# Designing a minibinder for a cytochrome oxidase copper A domain

The target is the cytochrome oxidase subunit II copper A binding domain-containing protein of *Peribacillus saganii*.

Target sequence: MLFISIFLAIFTLMACSNETTAKSEPQTSKQIDKSEETIKEIEIVAKTGPNPEDFVFEPAEVTVKEGETVNITLKSADQVKHELWLPKIKGARVASGESVQFTPEQAGEYLGSCSELCGVGHAIMSFKLIVQ

Starting binder: GKIYLFSIFIDIEKDGSFDVEIMISSEDKSEYEESFKFDKNKEDSLKKFLEEIVDYLKKRFKIFRIYVLYLENVVFIDYLIEDN

Predicted structure:
Amino acid sequence: MLFISIFLAIFTLMACSNETTAKSEPQTSKQIDKSEETIKEIEIVAKTGPNPEDFVFEPAEVTVKEGETVNITLKSADQVKHELWLPKIKGARVASGESVQFTPEQAGEYLGSCSELCGVGHAIMSFKLIVQ
Amino acid sequence: GKIYLFSIFIDIEKDGSFDVEIMISSEDKSEYEESFKFDKNKEDSLKKFLEEIVDYLKKRFKIFRIYVLYLENVVFIDYLIEDN
């Protein structure tokens, strides 16, 4: 019941404009560690294409350890600008061509999305950070 | 005018509480982030809060598009807006 009421409120907020978009799920990871402090280096490549489904973060899902310092570098595979935002982790926001560092202190799943207007697939670019 | 993305993130926690994160982003970089928490059984307060944000956006900006992404227990809402 609670979720139904929130969904109704969200639909009401959208009634003045007419755009909606699909759901997506993140997959796969790749990693290189570099420091004696054991900073986990994560490279994410944002990709586009002619269809909305071609807009992805690769990898779309990464697992790290609770208390581990993580450095995410976001790259764009083309000339399109992107930004990755993980709202539930303070400061975990990074534009393409840049890096961000943070230390997740609590285990959990942290969902992220593209926070830079990047084209037809903007709304479906998602990412998941698993902290365990 | 200047183009912004006004982003609203809503996380519906298992205990029935709501975490809301708001961000404003532009080509110059994002300039604003703020967090709000609504306890369980505060659904009407959250609804009013969101309505007030939308009313403000409609009065102060031209809204071109709304993007919505639902993932599990969270939703991202992006308003593509133009400053006058």

Every structure and binding outcome here is computed rather than measured.

## The binder's sheet and helix

Q: Binder Leu69, on strand 4, packs against target Ala123, while binder Arg65 has no stable contact. What is your call on Arg65Gly with Leu69Lys: keep, cut or indifferent?

A: Cut; predicted binding worsens against the parent, the best design so far. No reliable pose emerges. Glycine may loosen the strand, or lysine may fit poorly.

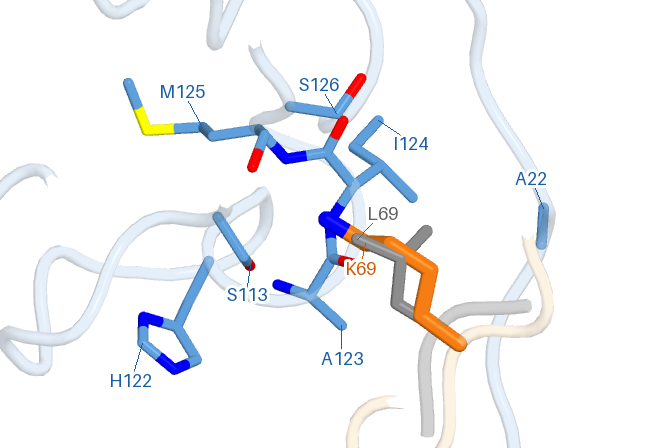
Leu69Lys overlaid on the parent's pose near target Ala123, with the old side chain gray, the new one orange and target residues blue. Here and below, any dashes link polar atoms that lie close in one sampled model; the description keeps to bonds found in a majority of the models.

Q: Binder Phe9, on strand 1, rests on target Trp85, Pro87 and Lys88. Lys47, in the binder's helix, touches target Ala9. Does Phe9Trp with Lys47Glu and Arg65His weaken or strengthen predicted binding?

A: It weakens it greatly, leaving the pose uncertain. Tryptophan may be too bulky, though the replacements cannot be judged separately.

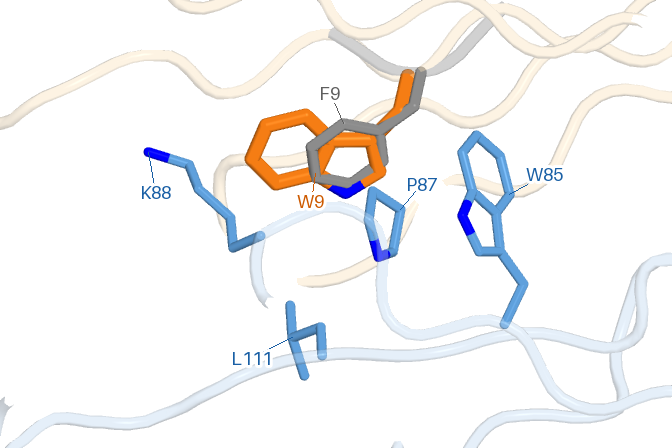
Phe9Trp beside target Trp85, Pro87 and Lys88.

Q: Binder Leu46, in the helix, contacts target Ile6. What does Leu46Tyr, together with Phe9Lys, do to the modelled interaction?

A: It loosens it sharply, and no pose is trustworthy. One possible cause is trading an aromatic ring for a positive charge near target Lys88.

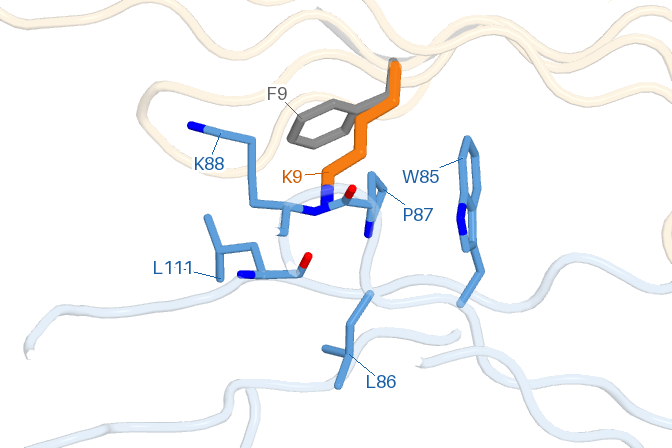
Phe9Lys overlaid on the parent's pose near target Trp85, Pro87 and Lys88.

Q: Binder Leu5, on strand 1, lies against target Glu116 and Leu117. Binder Lys29, on strand 3, forms a salt bridge with target Glu98. Keep or cut Leu5Asp with Lys29Gln?

A: Cut; predicted binding is far worse, with no dependable pose. Aspartate beside target Glu116 plausibly replaces packing with repulsion.

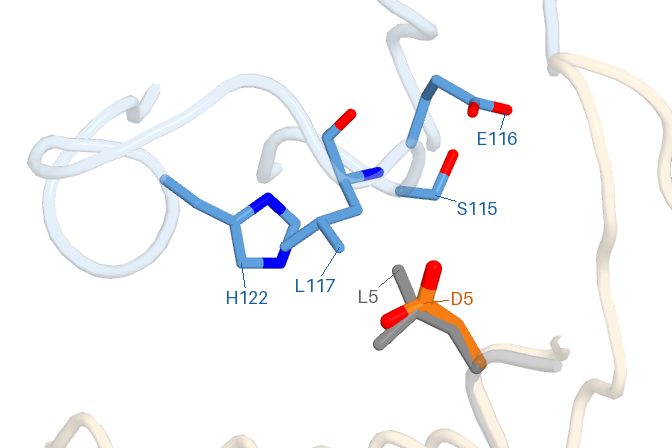
Leu5Asp overlaid on the parent's pose near target Glu116 and Leu117.

Q: Binder Ser25, on strand 2, only grazes target Ser115. Does Ser25Tyr with Lys29Tyr weaken or strengthen binding?

A: The prediction weakens markedly and the placement becomes uncertain. Two large, neutral rings may be a poor match for the target's nearby glutamates.

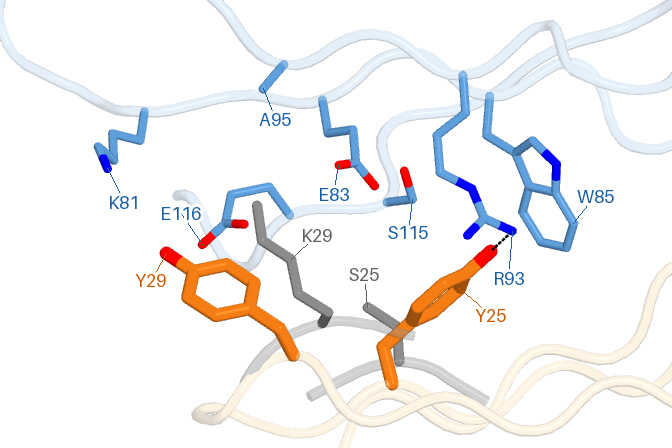
Ser25Tyr and Lys29Tyr near target Glu83, Ser115 and Glu116.

Q: Binder Asp19, on strand 2, pairs with target Lys88, and the binder's helix residue Lys58 touches target Cys16. Say what Asp19Asn, Leu46Ile and Lys58Ser do to the interaction.

A: They loosen it in the model. The pose shifts and none of the new residues holds a contact. Asparagine cannot supply the salt bridge, which may explain part of the loss.

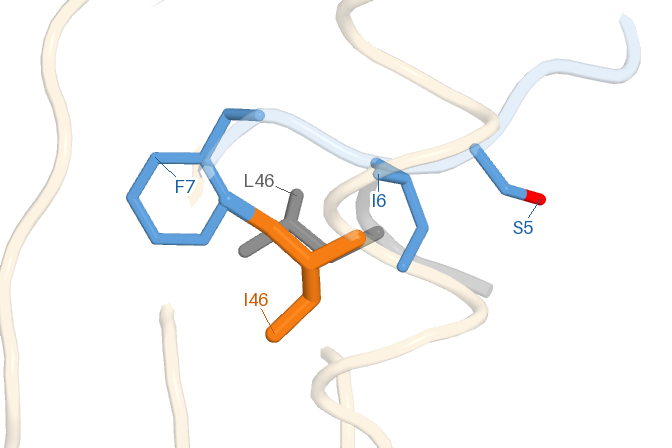
Leu46Ile near target Ser5, Ile6 and Phe7.

Q: Binder Met23, on strand 2, packs against target Trp85 and Arg93. The binder's helix residue Glu43 touches target Leu2 and Ile6 and hydrogen-bonds to Ser5. Your call on Met23Val, Glu43Gln and Leu69Ala?

A: Cut; computed binding falls steeply, and the pose is unresolved. Shortening two hydrophobic side chains may leave gaps.

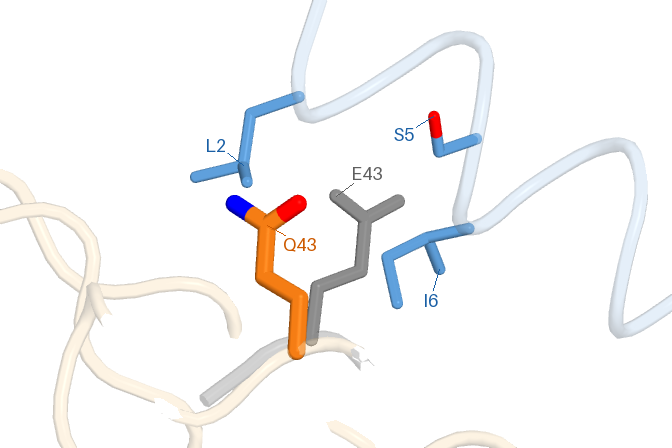
Glu43Gln overlaid on the parent's pose near target Leu2, Ser5 and Ile6.

## Around the target's Glu83, Trp85 and His122

Q: Binder Ser25 skims target Ser115, binder Lys29 pairs with target Glu98, and binder Lys37, on strand 3, has no lasting contact. Do Ser25Lys, Lys29Arg and Lys37Phe weaken or strengthen binding?

A: They strengthen predicted binding, and this variant becomes the parent. Binder Lys25 forms salt bridges with both target Glu83 and Glu116, while binder Arg29 and Phe37 make no steady contact. A long, positive side chain reaching two acids is the likeliest explanation, although it is not tested alone.

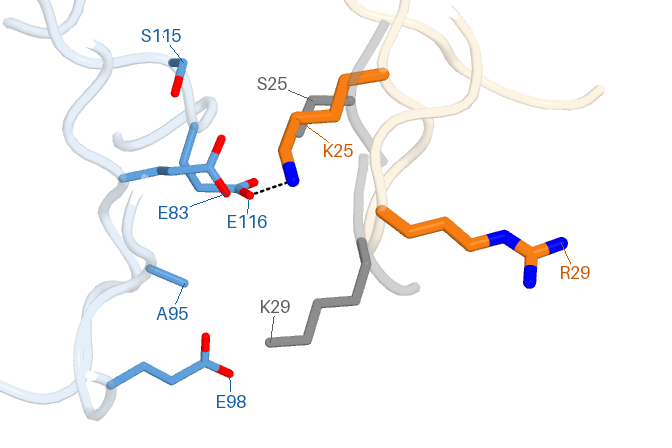
Ser25Lys and Lys29Arg near target Glu83, Glu98 and Glu116.

Q: Binder Phe76, on strand 5, covers target Trp85, Pro87, Gly112 and Ser113. Phe49, in the binder's helix, meets target Phe3. What do Phe49Met and Phe76Ile do to the interaction?

A: They are predicted to loosen it severely, with no convincing pose. Neither new residue has a flat ring, so broad packing is probably lost.

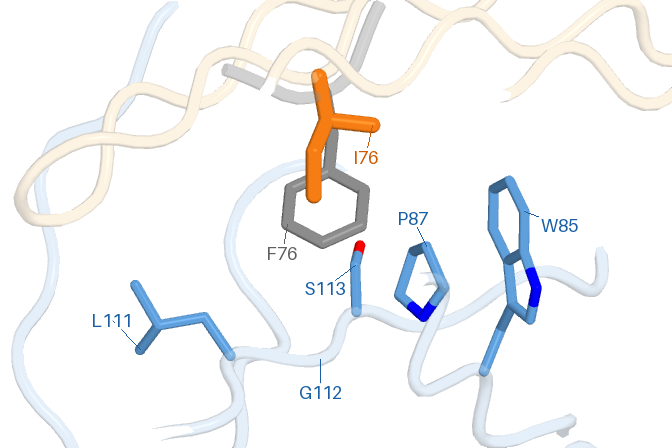
Phe76Ile overlaid on the parent's pose near target Trp85, Pro87, Gly112 and Ser113.

Q: Binder Glu33 (strand 3) pairs with target Arg93. Binder Val54 (helix) touches target Leu13 in the starting model, and binder Tyr67 (strand 4) spans target Leu117, His122 and Ala123. Keep or cut Glu33Arg, Val54His and Tyr67Thr?

A: Cut; modelled binding is far worse and the pose is in doubt. Arginine facing arginine and the loss of the tyrosine ring are both plausible causes.

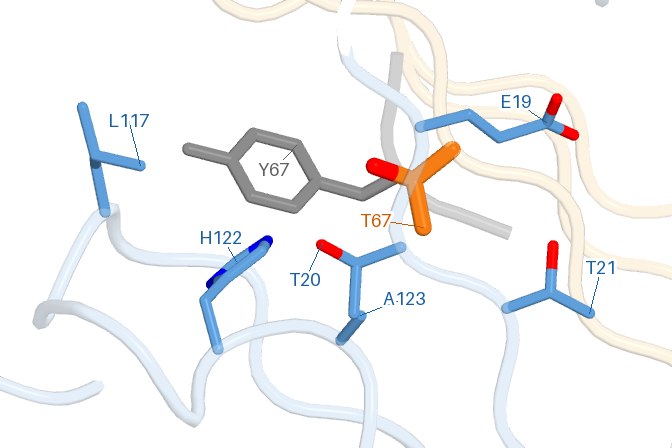
Tyr67Thr overlaid on the parent's pose near target Leu117, His122 and Ala123.

Q: Binder Met23 sits against target Trp85 and Arg93, while binder Tyr32, on strand 3, has no stable contact. Does Met23Leu with Tyr32Glu weaken or strengthen binding?

A: Predicted binding strengthens greatly, making this the new parent. Binder Leu23 keeps both partners, and binder Glu32 touches target Leu13. The pose shifts so that target Arg93 loses a hydrogen bond from binder Ser30 but gains a salt bridge with binder Glu31. That bridge and the less flexible leucine may help, but the shift also brings like charges together, and the contacts do not fully explain the gain.

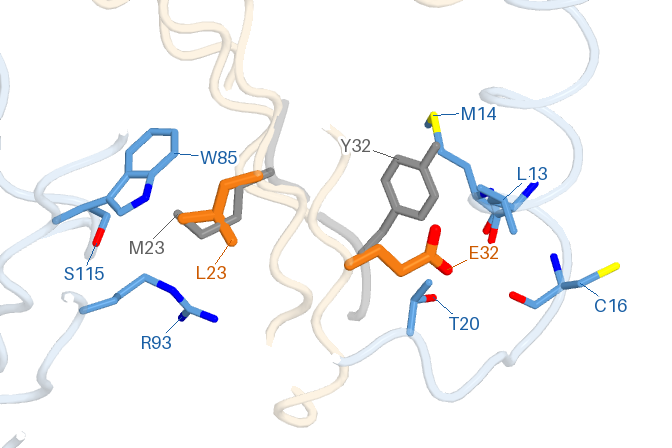
Met23Leu and Tyr32Glu near target Leu13, Trp85 and Arg93, with the old binder overlaid on the new pose.

## The sheet's contacts with target Trp85 and Ala123

Q: Binder Phe9 rests on target Trp85, Pro87 and Lys88, and binder Leu69 now only brushes target Ser113 and Ala123 through Ser126. Say what Phe9Tyr with Leu69Lys does to the interaction.

A: It loosens the computed interaction. Binder Tyr9 keeps the same partners, and binder Lys69 hydrogen-bonds to the backbone of target Ala123 and Met125. However, binder Phe76 loses target Trp85, and the new bonds may not repay that loss.

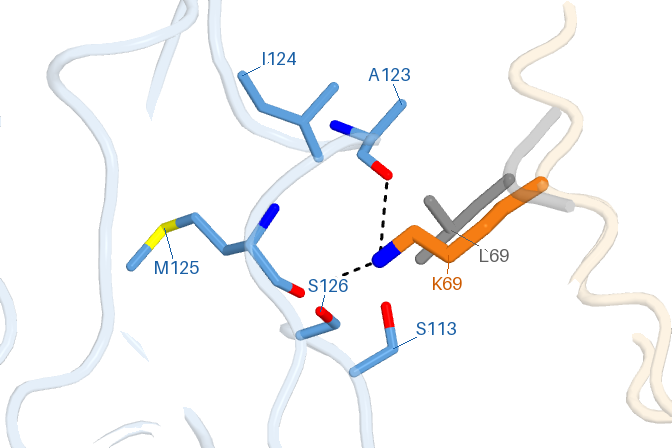
Leu69Lys beside target Ala123, Ile124 and Met125.

Q: Binder Glu31, on strand 3, pairs with target Arg93 but lies near target Glu83. Binder Leu71, on strand 4, touches target Leu111 and Ser126. Your call on Phe9Tyr, Glu31Ser and Leu71Ile?

A: Indifferent; predicted binding is about flat, so the parent stays. In a shifted pose, binder Ser31 hydrogen-bonds to target Arg93, binder Ile71 retains only target Leu111, and binder Phe76 leaves target Trp85. Relief from charge repulsion may offset the losses.

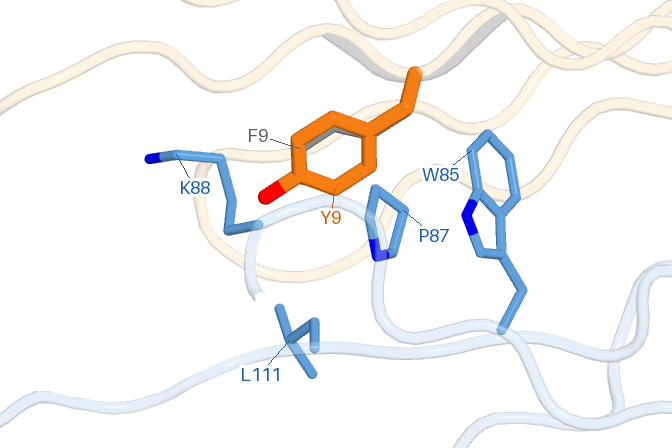
Phe9Tyr near target Trp85, Pro87 and Lys88, with the old binder overlaid on the new pose.

Q: Binder Ser7, on strand 1, touches target Trp85. Does Ser7Met with Leu69Lys weaken or strengthen binding?

A: It weakens predicted binding. Binder Met7 contacts target Ser115 instead. Binder Lys69 makes its backbone bonds and another to target Ser113, but binder Tyr67, Glu72 and Phe76 each lose a packing partner. Every variant carrying Lys69 fares worse, perhaps because burying its charge is costly, though it never appears alone.

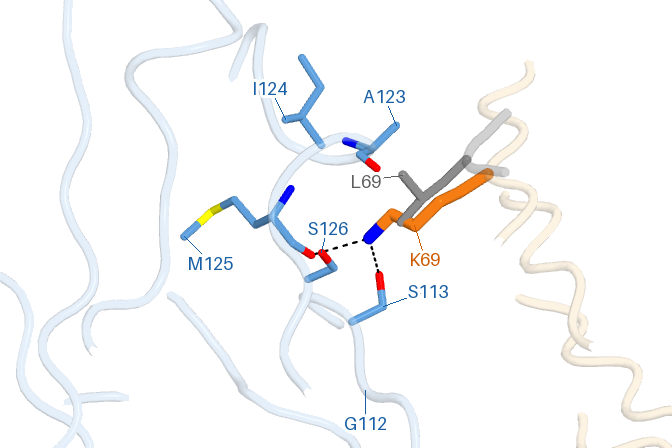
Leu69Lys among target Ser113, Ala123, Met125 and Ser126.

## The target's first helix and the sheet's rim

Q: Binder Phe36 (strand 3) packs against target Ile6 and Ile10, and binder Glu52 (helix) against target Phe7. The binder's loop residue Glu72 touches target Leu111 and pairs with Lys128. What do Phe36Ile, Glu52Trp and Glu72Asp do to the interaction?

A: They loosen it in the prediction. The pose shifts and binder Trp52 spreads over target Phe7, Ile10 and Phe11, but binder Ile36 loses contact. Binder Asp72, apparently too short, keeps only an unfavorable approach to target Glu109. New salt bridges elsewhere evidently do not compensate.

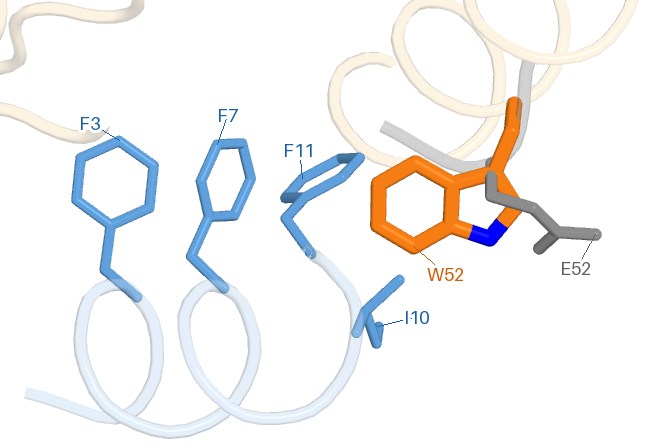
Glu52Trp beside target Phe7, Ile10 and Phe11.

Q: Binder Phe9 covers target Trp85, Pro87 and Lys88, while binder Arg65 holds no contact. Keep or cut Phe9Tyr with Arg65Gly?

A: Cut; modelled binding worsens. Binder Tyr9 retains its partners, but the pose moves and binder Phe76 loses target Trp85, as in every Tyr9 variant. The hydroxyl may disturb that patch, or glycine may destabilize strand 4.

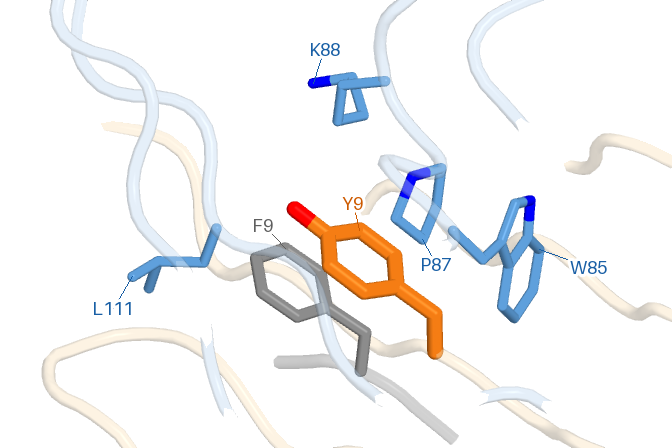
Phe9Tyr beside target Trp85, Pro87 and Lys88.

Q: Binder Asp78, on strand 5, hydrogen-bonds to target His122, and binder Glu31 pairs with target Arg93. Does Glu31Ser with Asp78Asn weaken or strengthen binding?

A: It weakens predicted binding. The pose shifts, binder Ser31 again bonds to target Arg93, and binder Asn78 only grazes target His122. Since Glu31Ser also appears in a neutral variant, suspicion leans toward losing aspartate, the stronger hydrogen-bond acceptor.

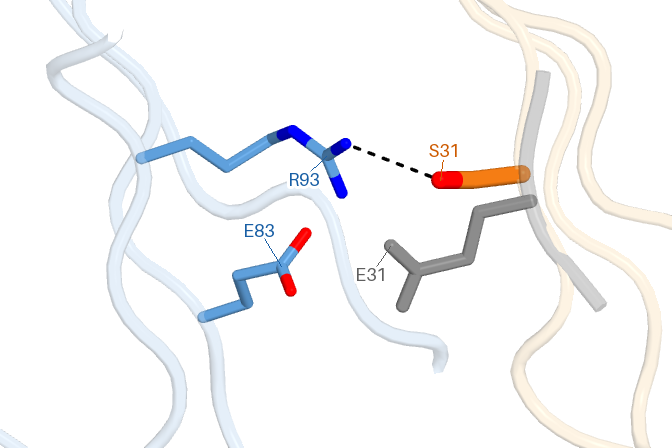
Glu31Ser near target Glu83 and Arg93.

## What this target wants

The best design carries Met23Leu, Ser25Lys, Lys29Arg, Tyr32Glu and Lys37Phe. Its modelled interface is confident, and its predicted binding is far better than the starting binder's.

Best binder: GKIYLFSIFIDIEKDGSFDVEILIKSEDRSEEEESFFFDKNKEDSLKKFLEEIVDYLKKRFKIFRIYVLYLENVVFIDYLIEDN

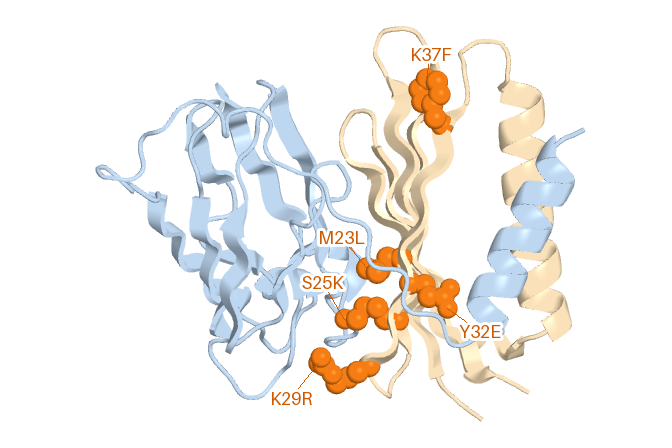
The whole complex, with the target pale blue, the binder pale orange and side chains that differ from the start as orange spheres.

Because the replacements come in groups, advice on single positions is inferred. The predictions favor a hydrophobic center, with binder Phe9 and Phe76 over target Trp85 and Pro87 and binder Leu23 alongside. Binder Leu5, Tyr67 and Leu80 cover the target's Glu116, Leu117 and His122 region, while binder Phe36 and Phe49 meet the target's hydrophobic first helix.

Around this center, the predictions favor complementary charges. Binder Lys25 reaches target Glu83 and Glu116. Acids suit binder positions 11, 13 and 19 for target Lys88, position 33 for Arg93, position 72 for Lys128 and position 78 for His122.

They disfavor variants that remove the contacting aromatic rings, put tryptophan or lysine at binder position 9, place an acid at position 5, or introduce glycine at 65 or lysine at 69. Extra hydrogen bonds are not expected to help when they come at the cost of packing.